A phenylalanine sits one place from the end of the target, a DUF4279 domain-containing protein, in a short helix followed by a terminal leucine. The site around it combines nonpolar side chains on strands with loops rich in aspartate and glutamate.

The target sequence is: MYFDKMAVYCEDDGIAVDIILSCFGSQKISVVYLESEECDEKMKTDINFIISHQIELLHLIEQATASYIDKVYKKKLDKLTLIKIYLFPDVEYQYGFLFDWLGDIEHGIGVKIKNLKVEDIGGAEIAFL

The starting design, a helical minibinder of 78 residues, is: RRRRRRRRRREEAEDEIEEELEEIIDERADRFYDYIKEKYENQGLSDKKLKRIIRIRREIMIRRLSLRMEREEEDEEQ

Co-folded model of the target and the binder:
């Protein structure tokens, strides 16, 4: 597990670490702690929570995105690639997942999870707003 | 040699494609900005957040188009 040795870096939207979330894929993705300059215990807790619950999160997200894509595009879900995860310093148990999807490369797909439920799904901005 | 000339022609073609993609992306970004501004104007979304939305969606589009170009390059080299 890389969390104890992860290098925190600055980026445009806050600070970030890169992780591999194996249920979602084998590539590193950025986990962005929004509007923050320091890693704190909440950031660590949020990352550990996501890692510990990644199987359940994948199930929730796949179900919600399949329904969303069927409803909005009248298509079946195909490959959905996780790009980033957004953490919210001032909000408990809320996480944003940003995906790209070949069926709409302009809008992307954002999924907002709160309390292990899909709170909202739509374009990319849903993941970080 | 023939392989070196082929690579040089490819690099020139890739540069032209990249320029066309940037123009398409820039044009779409302008229309996208207006759309996002209208969609979120009543929610009090700051200019910083509007610019973040546009930047992230631009990154997504560039990522997908770049992956497409890399795939085509590998197929031709095999």
């Amino acid at each position: 597990m890389y969390f104890d040795k992860m290098a925190v870096y600055c980026e445009d939207d806050g600070i970030a670490v890169d992780i591999i979330l194996s249920c979602f894929g084998s590539q590193k993705i950025s986990v962005v702690y929004l509007e923050s300059e320091e890693c704190d215990e909440k950031m660590k807790t949020d990352i550990n929570f996501i890692i510990s619950h990644q199987i359940e999160l994948l199930h929730l997200i796949e179900q919600a995105t399949a329904s969303y894509i069927d409803k909005v595009y009248k298509k079946k879900l195909d490959k959905l690639t996780l790009i980033k995860i957004y953490l919210f310093p001032d909000v408990e148990y809320q996480y944003g997942f940003l995906f790209d999807w070949l069926g709409d490369i302009e809008h992307g797909i954002g999924v907002k999870i709160k309390n292990l439920k899909v709170e909202d799904i739509g374009g990319a901005e849903i993941a970080f707003l | 040699r023939r392989r070196r000339r082929r690579r040089r022609r490819r690099e020139e073609a890739e540069d032209e494609i990249e320029e066309e993609l940037e123009e398409i992306i820039d044009e779409r970004a302008d229309r996208f900005y207006d759309y996002i501004k209208e969609k979120y104007e009543n929610q009090g979304l700051s200019d910083k957040k509007l610019k973040r939305i546009i930047r992230i969606r631009r990154e997504i589009m560039i990522r997908r188009l770049s992956l497409r170009m890399e795939r085509e390059e590998e197929d031709e080299e095999q």

Every structure and outcome here is a computed prediction, and none has been tested by experiment. The starting design cannot be placed on the target with confidence. It serves as the first lead, and each candidate is made from the current lead and compared with it.

With the swap of binder arginine 57 to asparagine in place, the target is predicted to be engaged better than by the starting design. The binder now takes a defined position, with Asn57, on its second helix, just grazing target Glu106 and His107. Such light contact does not explain the gain. This candidate becomes the current lead.

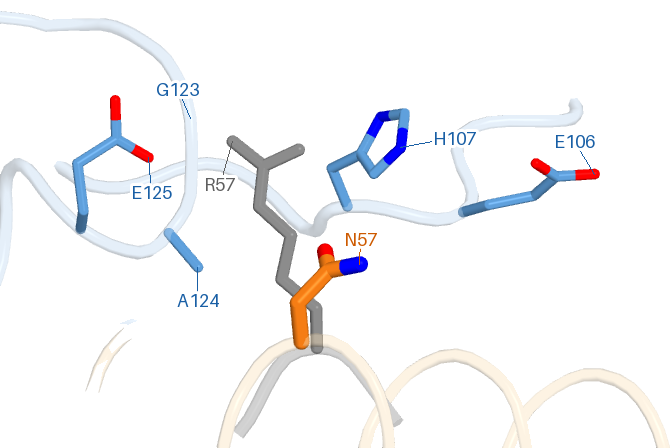
Arginine 57 to asparagine is shown near target Glu106 and His107, with the old side chain gray, the new one orange and target residues blue. Only one of the repeated predictions is pictured each time, with dashes for its possible hydrogen bonds; the text follows the consensus of the predictions, so the two can differ.

Introduced into this binder, arginine 55 to glutamine is a predicted setback for binding. Arg55, on the second helix, forms salt bridges with target Asp12 and Asp13, and with glutamine the binder's placement becomes uncertain. A neutral amide probably cannot replace a positive charge beside this acidic loop.

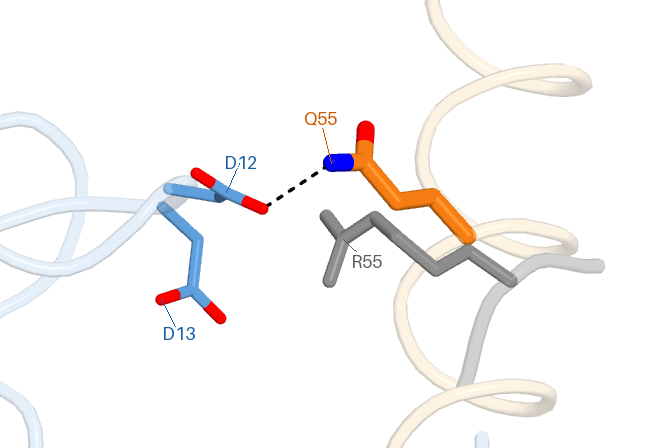
Arginine 55 to glutamine is shown with target Asp12 and Asp13.

Where lysine 39 is changed to phenylalanine, the binder's modelled affinity slips. Lys39 reaches from the first helix to pair with target Glu125. An aromatic ring cannot make that salt bridge, which may be why no reliable complex emerges. The lead keeps its lysine.

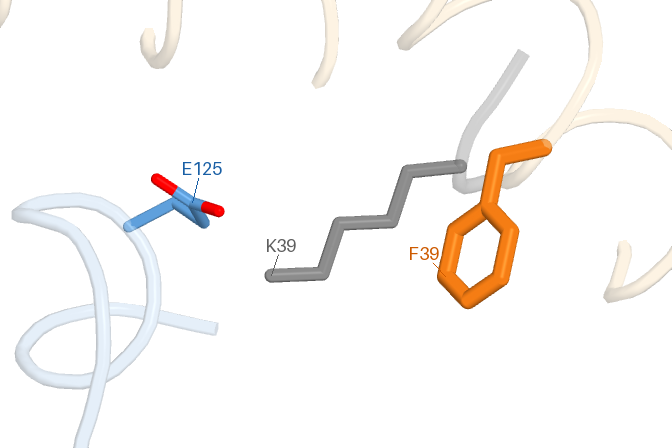
Lysine 39 to phenylalanine is shown with target Glu125.

For isoleucine 56 to leucine, expected affinity declines from that of the current lead. Ile56, on the second helix, rests against target Phe128, and leucine reaches Asp13 and Tyr86 as well. Elsewhere, however, binder Arg28 loses its salt bridge to target Glu106, and binder Glu59 approaches the like charge of target Glu11. These costs may outweigh the added packing.

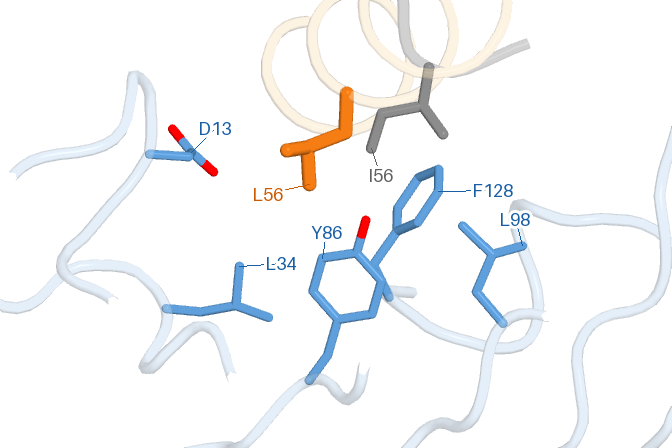
Isoleucine 56 to leucine is shown with target Asp13, Tyr86 and Phe128.

The next candidate changes arginine 52 to methionine and isoleucine 53 to alanine, and is predicted to stabilize binding. Both lie on the second helix. Met52 trades salt bridges with target Asp13 and Glu35 for packing against those residues and Leu34, while Ala53 keeps contact with target Phe128 and Leu129 but leaves Glu125. The binder shifts, bringing its Phe32 and Tyr35 onto Glu125. The new seating may explain the gain, though neither swap can be credited alone. Both are carried forward.

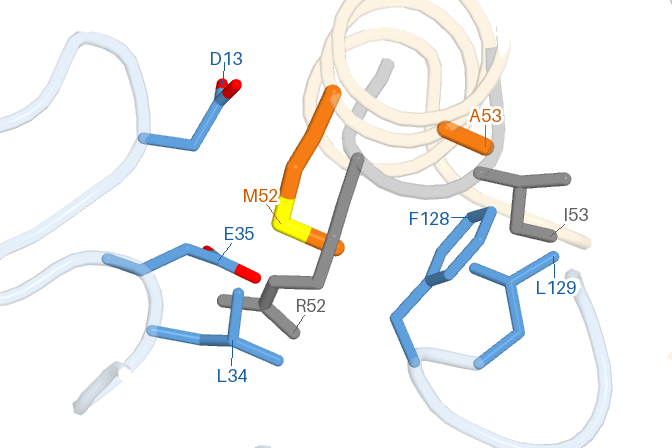
Arginine 52 to methionine and isoleucine 53 to alanine are shown with target Asp13, Leu34, Glu35, Phe128 and Leu129, the old binder laid onto the new pose.

With methionine 52 to lysine and arginine 55 to glutamine in place, modelled engagement of the target is far worse than by the current lead. The swaps remove the methionine's packing and the arginine's salt bridge to target Asp13, and the binder has no dependable placement. Gln55 has already fared poorly alone, so Lys52 need not be at fault.

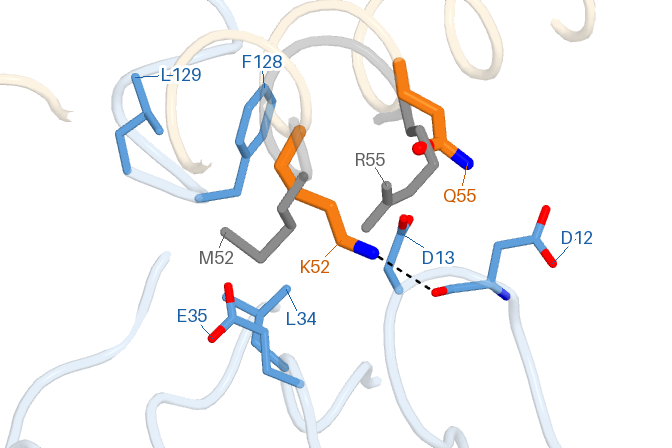
Methionine 52 to lysine and arginine 55 to glutamine are shown with target Asp12, Asp13, Leu34 and Glu35.

Introduced together on the second helix, arginine 63 to leucine and arginine 64 to tyrosine are a predicted improvement for binding. Both arginines form salt bridges with target Asp100. In their place, Leu63 meets target Ile83, and Tyr64 lies against Phe99, Asp100 and Gly108 while hydrogen bonding to the Phe99 backbone. Nonpolar packing with a well-placed hydrogen bond seems to suit this patch better than charge pairing. The pair joins the lead.

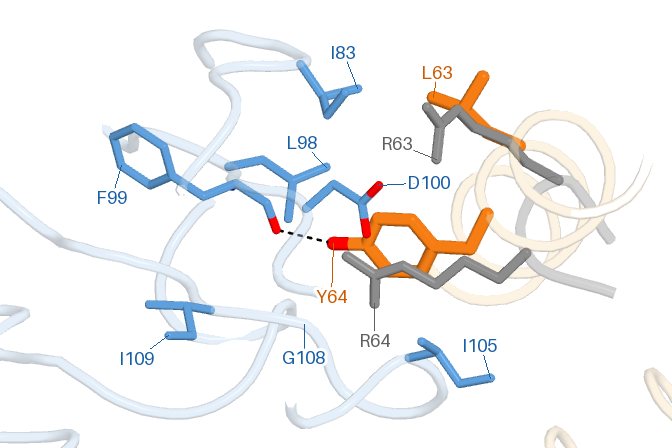
Arginine 63 to leucine and arginine 64 to tyrosine are shown with target Ile83, Phe99, Asp100 and Gly108.

Where arginine 28 is changed to glutamate and tyrosine 35 to histidine, computed affinity slips. On the first helix, Arg28 lies against target Glu106, so glutamate puts one negative charge beside another. His35 retains the tyrosine's hydrogen bond to target Glu125 but not its packing. Repulsion is the likelier cause, although this candidate cannot separate the two.

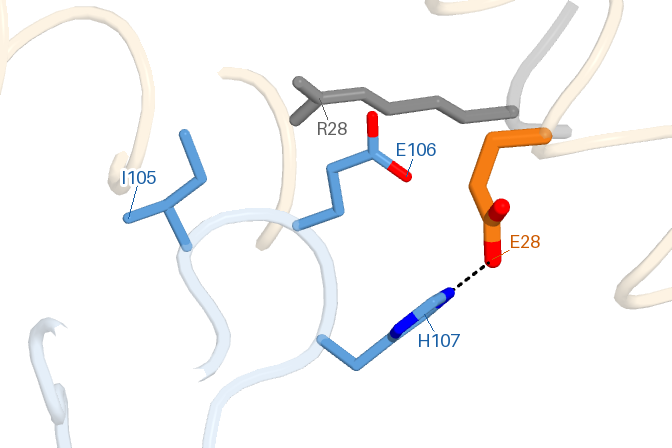
Arginine 28 to glutamate is shown with target Ile105, Glu106 and His107.

For tyrosine 64 to serine with leucine 67 to tyrosine, predicted affinity falls far below that of the current lead. Serine hydrogen bonds to target Asp100 and touches Ile105, but gives up the tyrosine's hold on Phe99 and Gly108. A turn along the helix, Leu67 only skims target Ile83 and Asp100, and Tyr67 only skims Leu102. The binder shifts, plausibly because the new ring does not replace the lost one.

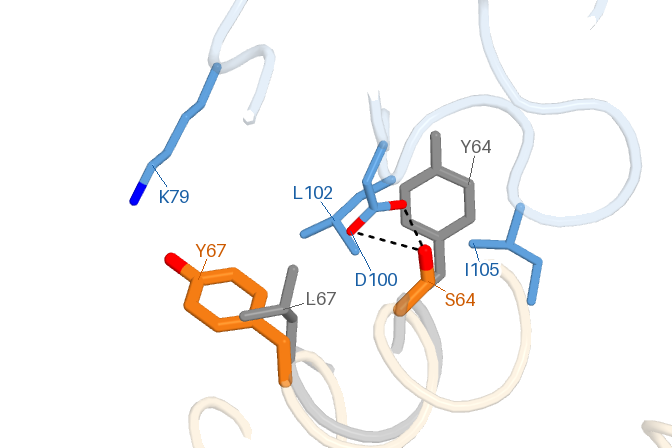
Tyrosine 64 to serine and leucine 67 to tyrosine are shown with target Asp100, Leu102 and Ile105, the old binder laid onto the new pose.

The swap of phenylalanine 32 to valine is computed to destabilize binding. Phe32, on the first helix, leans on target Glu125, whereas valine merely brushes Glu106. Binder Ile60 also loses contact with target Phe128. Despite new contacts elsewhere, the shorter side chain appears to support the interface less well.

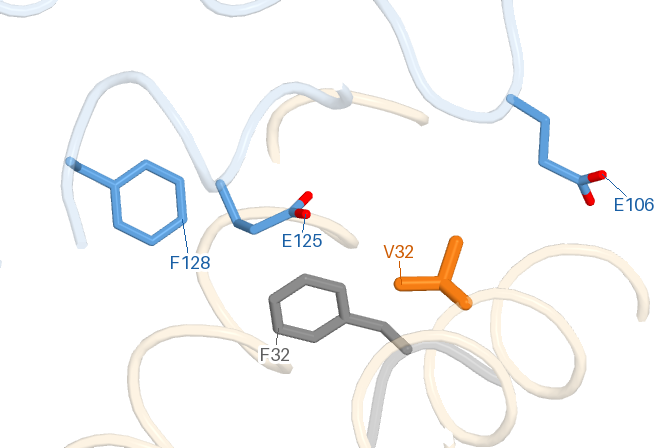
Phenylalanine 32 to valine is shown with target Glu106, Glu125 and Phe128.

With phenylalanine 32 to tryptophan and arginine 68 to lysine in place, the target is predicted to be engaged about as well as by the current lead. Trp32 lightly touches target Glu125 and Phe128. On the second helix, Lys68 keeps contact with target Ile105 but loses the arginine's contact with Leu102 and salt bridge to Asp100. Those interactions seem dispensable here, and the lead is unchanged.

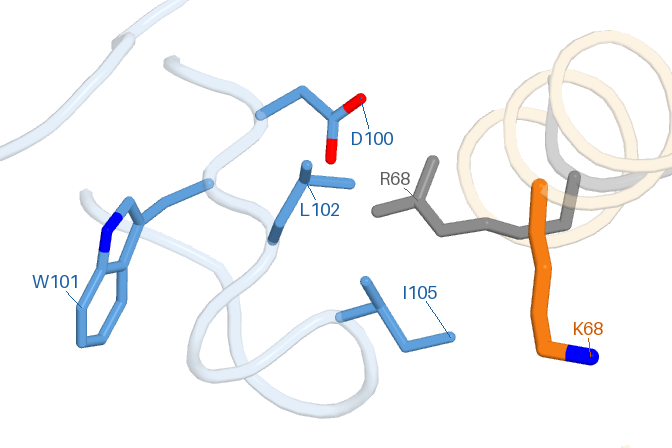
Arginine 68 to lysine is shown with target Asp100, Leu102 and Ile105.

Introduced into this binder, tyrosine 35 to arginine is a neutral change for predicted binding. Tyrosine lies against target Glu125 and hydrogen bonds to it, and arginine does the same with target His107. One set of contacts apparently offsets the other, and Tyr35 stays.

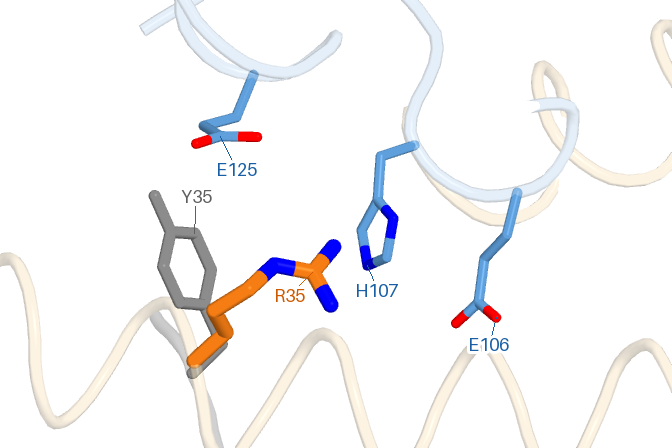
Tyrosine 35 to arginine is shown with target Glu106, His107 and Glu125.

Where tyrosine 35 is changed to histidine alone, modelled affinity is roughly preserved. The hydrogen bond to target Glu125 survives without the packing. The swap is not kept, but it clarifies the earlier pair: since His35 costs little on the same lead, Glu28 probably caused that decline.

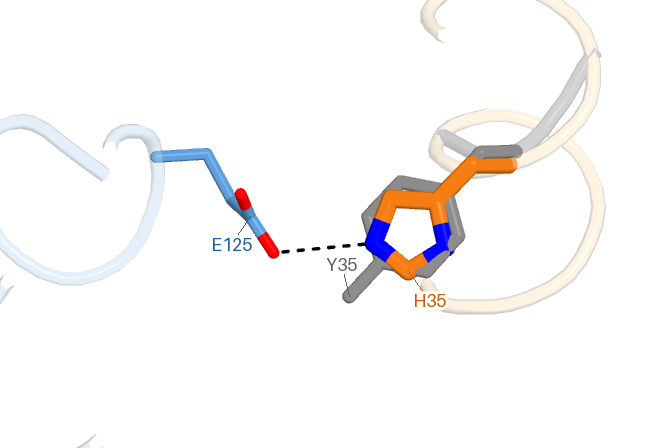
Tyrosine 35 to histidine is shown with target Glu125.

For tyrosine 64 to glycine, expected affinity drops steeply from that of the current lead. Only a hydrogen bond from the glycine backbone to target Asp100 replaces the tyrosine's contacts, and the binder shifts, drawing its Ala53 away from target Leu129. This single swap points to Tyr64 as an anchor, though glycine may also weaken the helix.

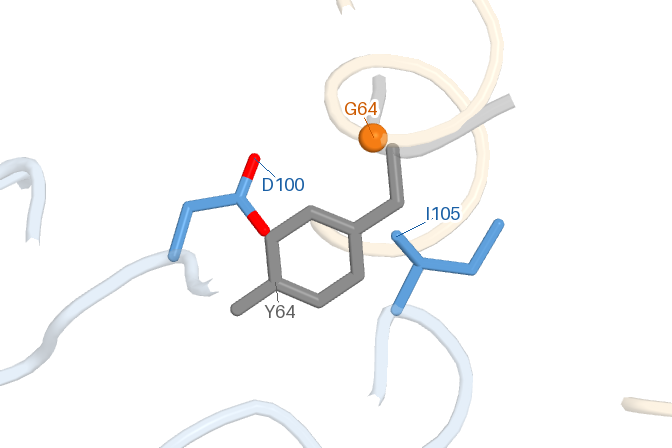
Tyrosine 64 to glycine is shown with target Asp100 and Ile105, the old binder laid onto the new pose.

A candidate combining arginine 31 to histidine with alanine 53 to leucine is predicted to be strongly destabilizing for binding. On the first helix, Arg31 pairs with target Glu106, while histidine finds no lasting partner. Leu53 touches target Phe128 as well as Leu129, but binder Lys39 loses its salt bridge to Glu125 and binder Tyr64 its packing against Phe99. Lost charge, added bulk or both could be responsible.

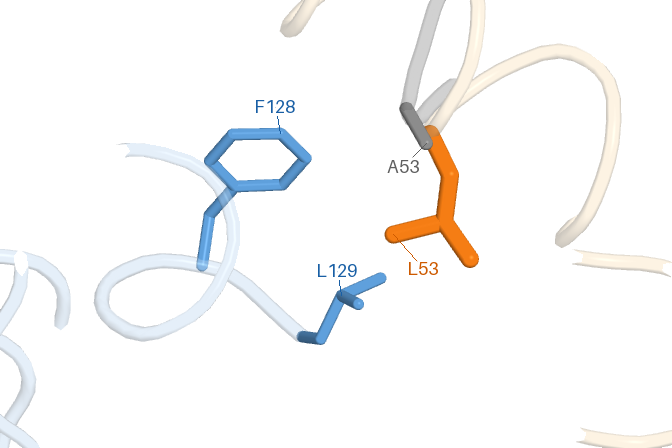
Alanine 53 to leucine is shown with target Phe128 and Leu129.

With asparagine 57 to tyrosine in place, modelled engagement of the target is better than by the current lead. Asn57 by now makes only glancing contact with target Phe128. The longer tyrosine hydrogen bonds to the backbone of target Glu106, which probably outweighs the loss of contact between binder Ile60 and target Ala124. Tyr57 is carried forward.

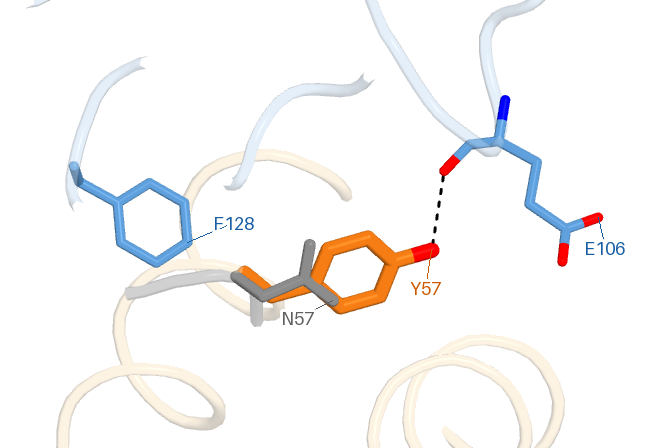
Asparagine 57 to tyrosine is shown with target Glu106 and Phe128.

Introduced together on the first helix, phenylalanine 32 to asparagine and tyrosine 40 to phenylalanine are a large setback for predicted binding. Asn32 leaves target Glu125 and holds nothing steadily, while Phe40 keeps the contact with target Leu129 and adds Glu125. Binder Tyr57 also loses its hydrogen bond. The valine result casts suspicion on position 32, but Phe40 is not tested alone.

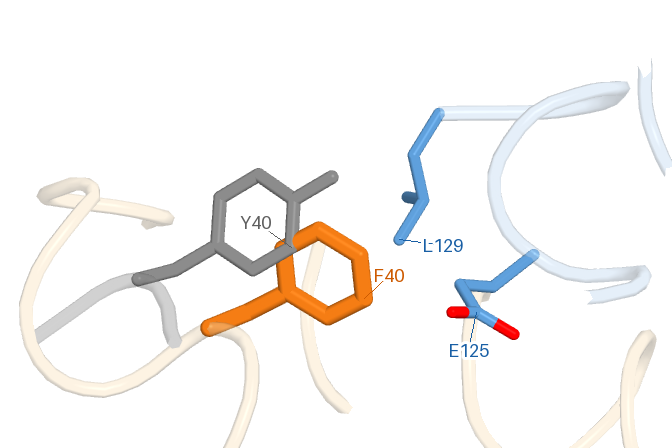
Tyrosine 40 to phenylalanine is shown with target Glu125 and Leu129.

Where tyrosine 35 is changed to arginine again, now alongside Tyr57, computed affinity is about the same. Arginine leaves target Glu125 to form a salt bridge with Glu106 and rest against His107. The exchange again looks even, and the lead retains tyrosine.

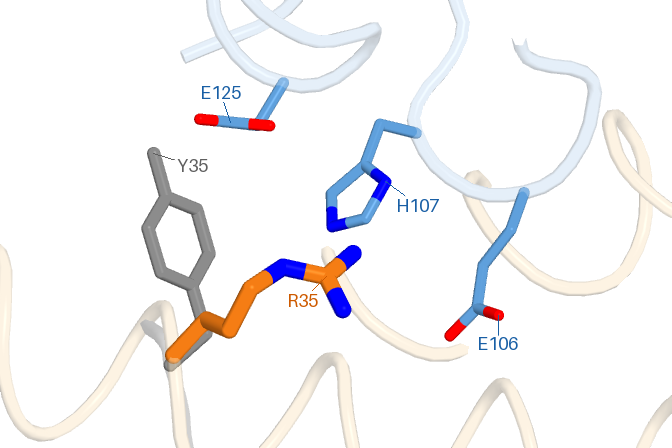
Tyrosine 35 to arginine is shown beside target Glu106, His107 and Glu125.

For tyrosine 40 to tryptophan with isoleucine 60 to valine, predicted affinity declines from that of the current lead. Trp40 meets target Leu129 as tyrosine does. Ile60, on the second helix, spans target Leu98 and Phe128, but valine, one carbon smaller, reaches only Leu98. That lost packing is a plausible cause, although the tryptophan may contribute.

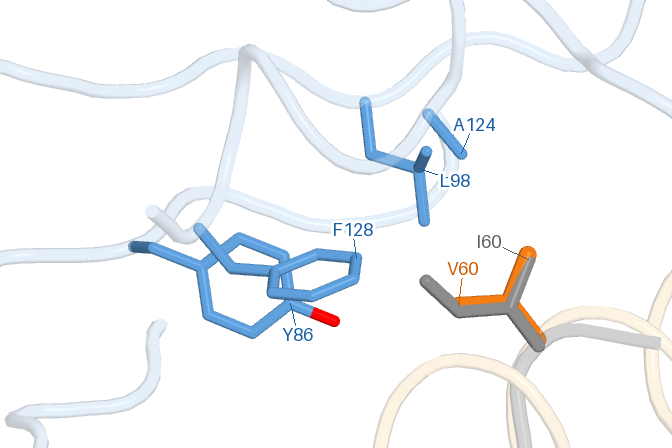
Isoleucine 60 to valine is shown with target Tyr86, Leu98, Ala124 and Phe128.

The best design overall carries Met52, Ala53, Tyr57, Leu63 and Tyr64. It is predicted to bind far better than the starting design, and its interface is modelled with confidence.

Its sequence is: RRRRRRRRRREEAEDEIEEELEEIIDERADRFYDYIKEKYENQGLSDKKLKMAIRIYREIMILYLSLRMEREEEDEEQ

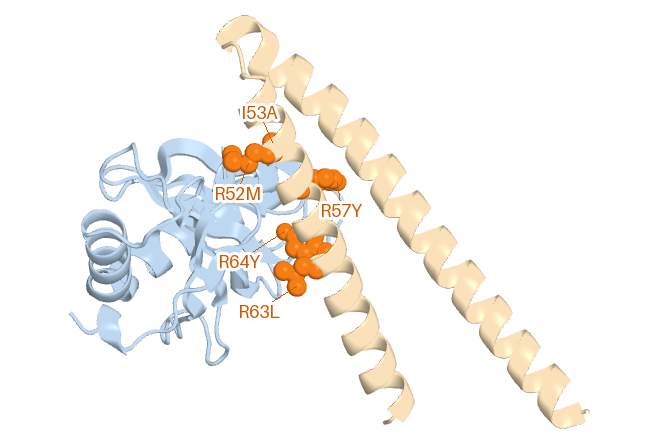
The whole final complex is shown with the target pale blue, the binder pale orange and the side chains that differ from the start as orange spheres.

Against this target, the predictions favor a nonpolar center flanked by positive charge. On the binder's second helix, isoleucines at 56 and 60 cover target Phe128 and its neighbors Tyr86 and Leu98. Tyrosines at 57 and 64 reach the target backbone at Glu106 and Phe99, respectively. Leu63 against target Ile83, Met52 against Asp13 and Glu35, and a small Ala53 against Leu129 also belong to the favored design, though each arrives as part of a pair. On the first helix, position 32 appears to need a large aromatic side chain near target Glu125, whereas position 35 accepts tyrosine, histidine or arginine.

Around that center, the predictions favor basic residues facing the target's acids: binder Arg55 at Asp13, Lys39 at Glu125 and, less certainly, Arg28 and Arg31 at Glu106. Not every salt bridge is worth keeping, since those to target Asp100 can be traded away. The changes to avoid are removing the charge at binder position 39 or 55, placing an acid beside target Glu106, and cutting down the aromatic side chains at binder positions 32 and 64.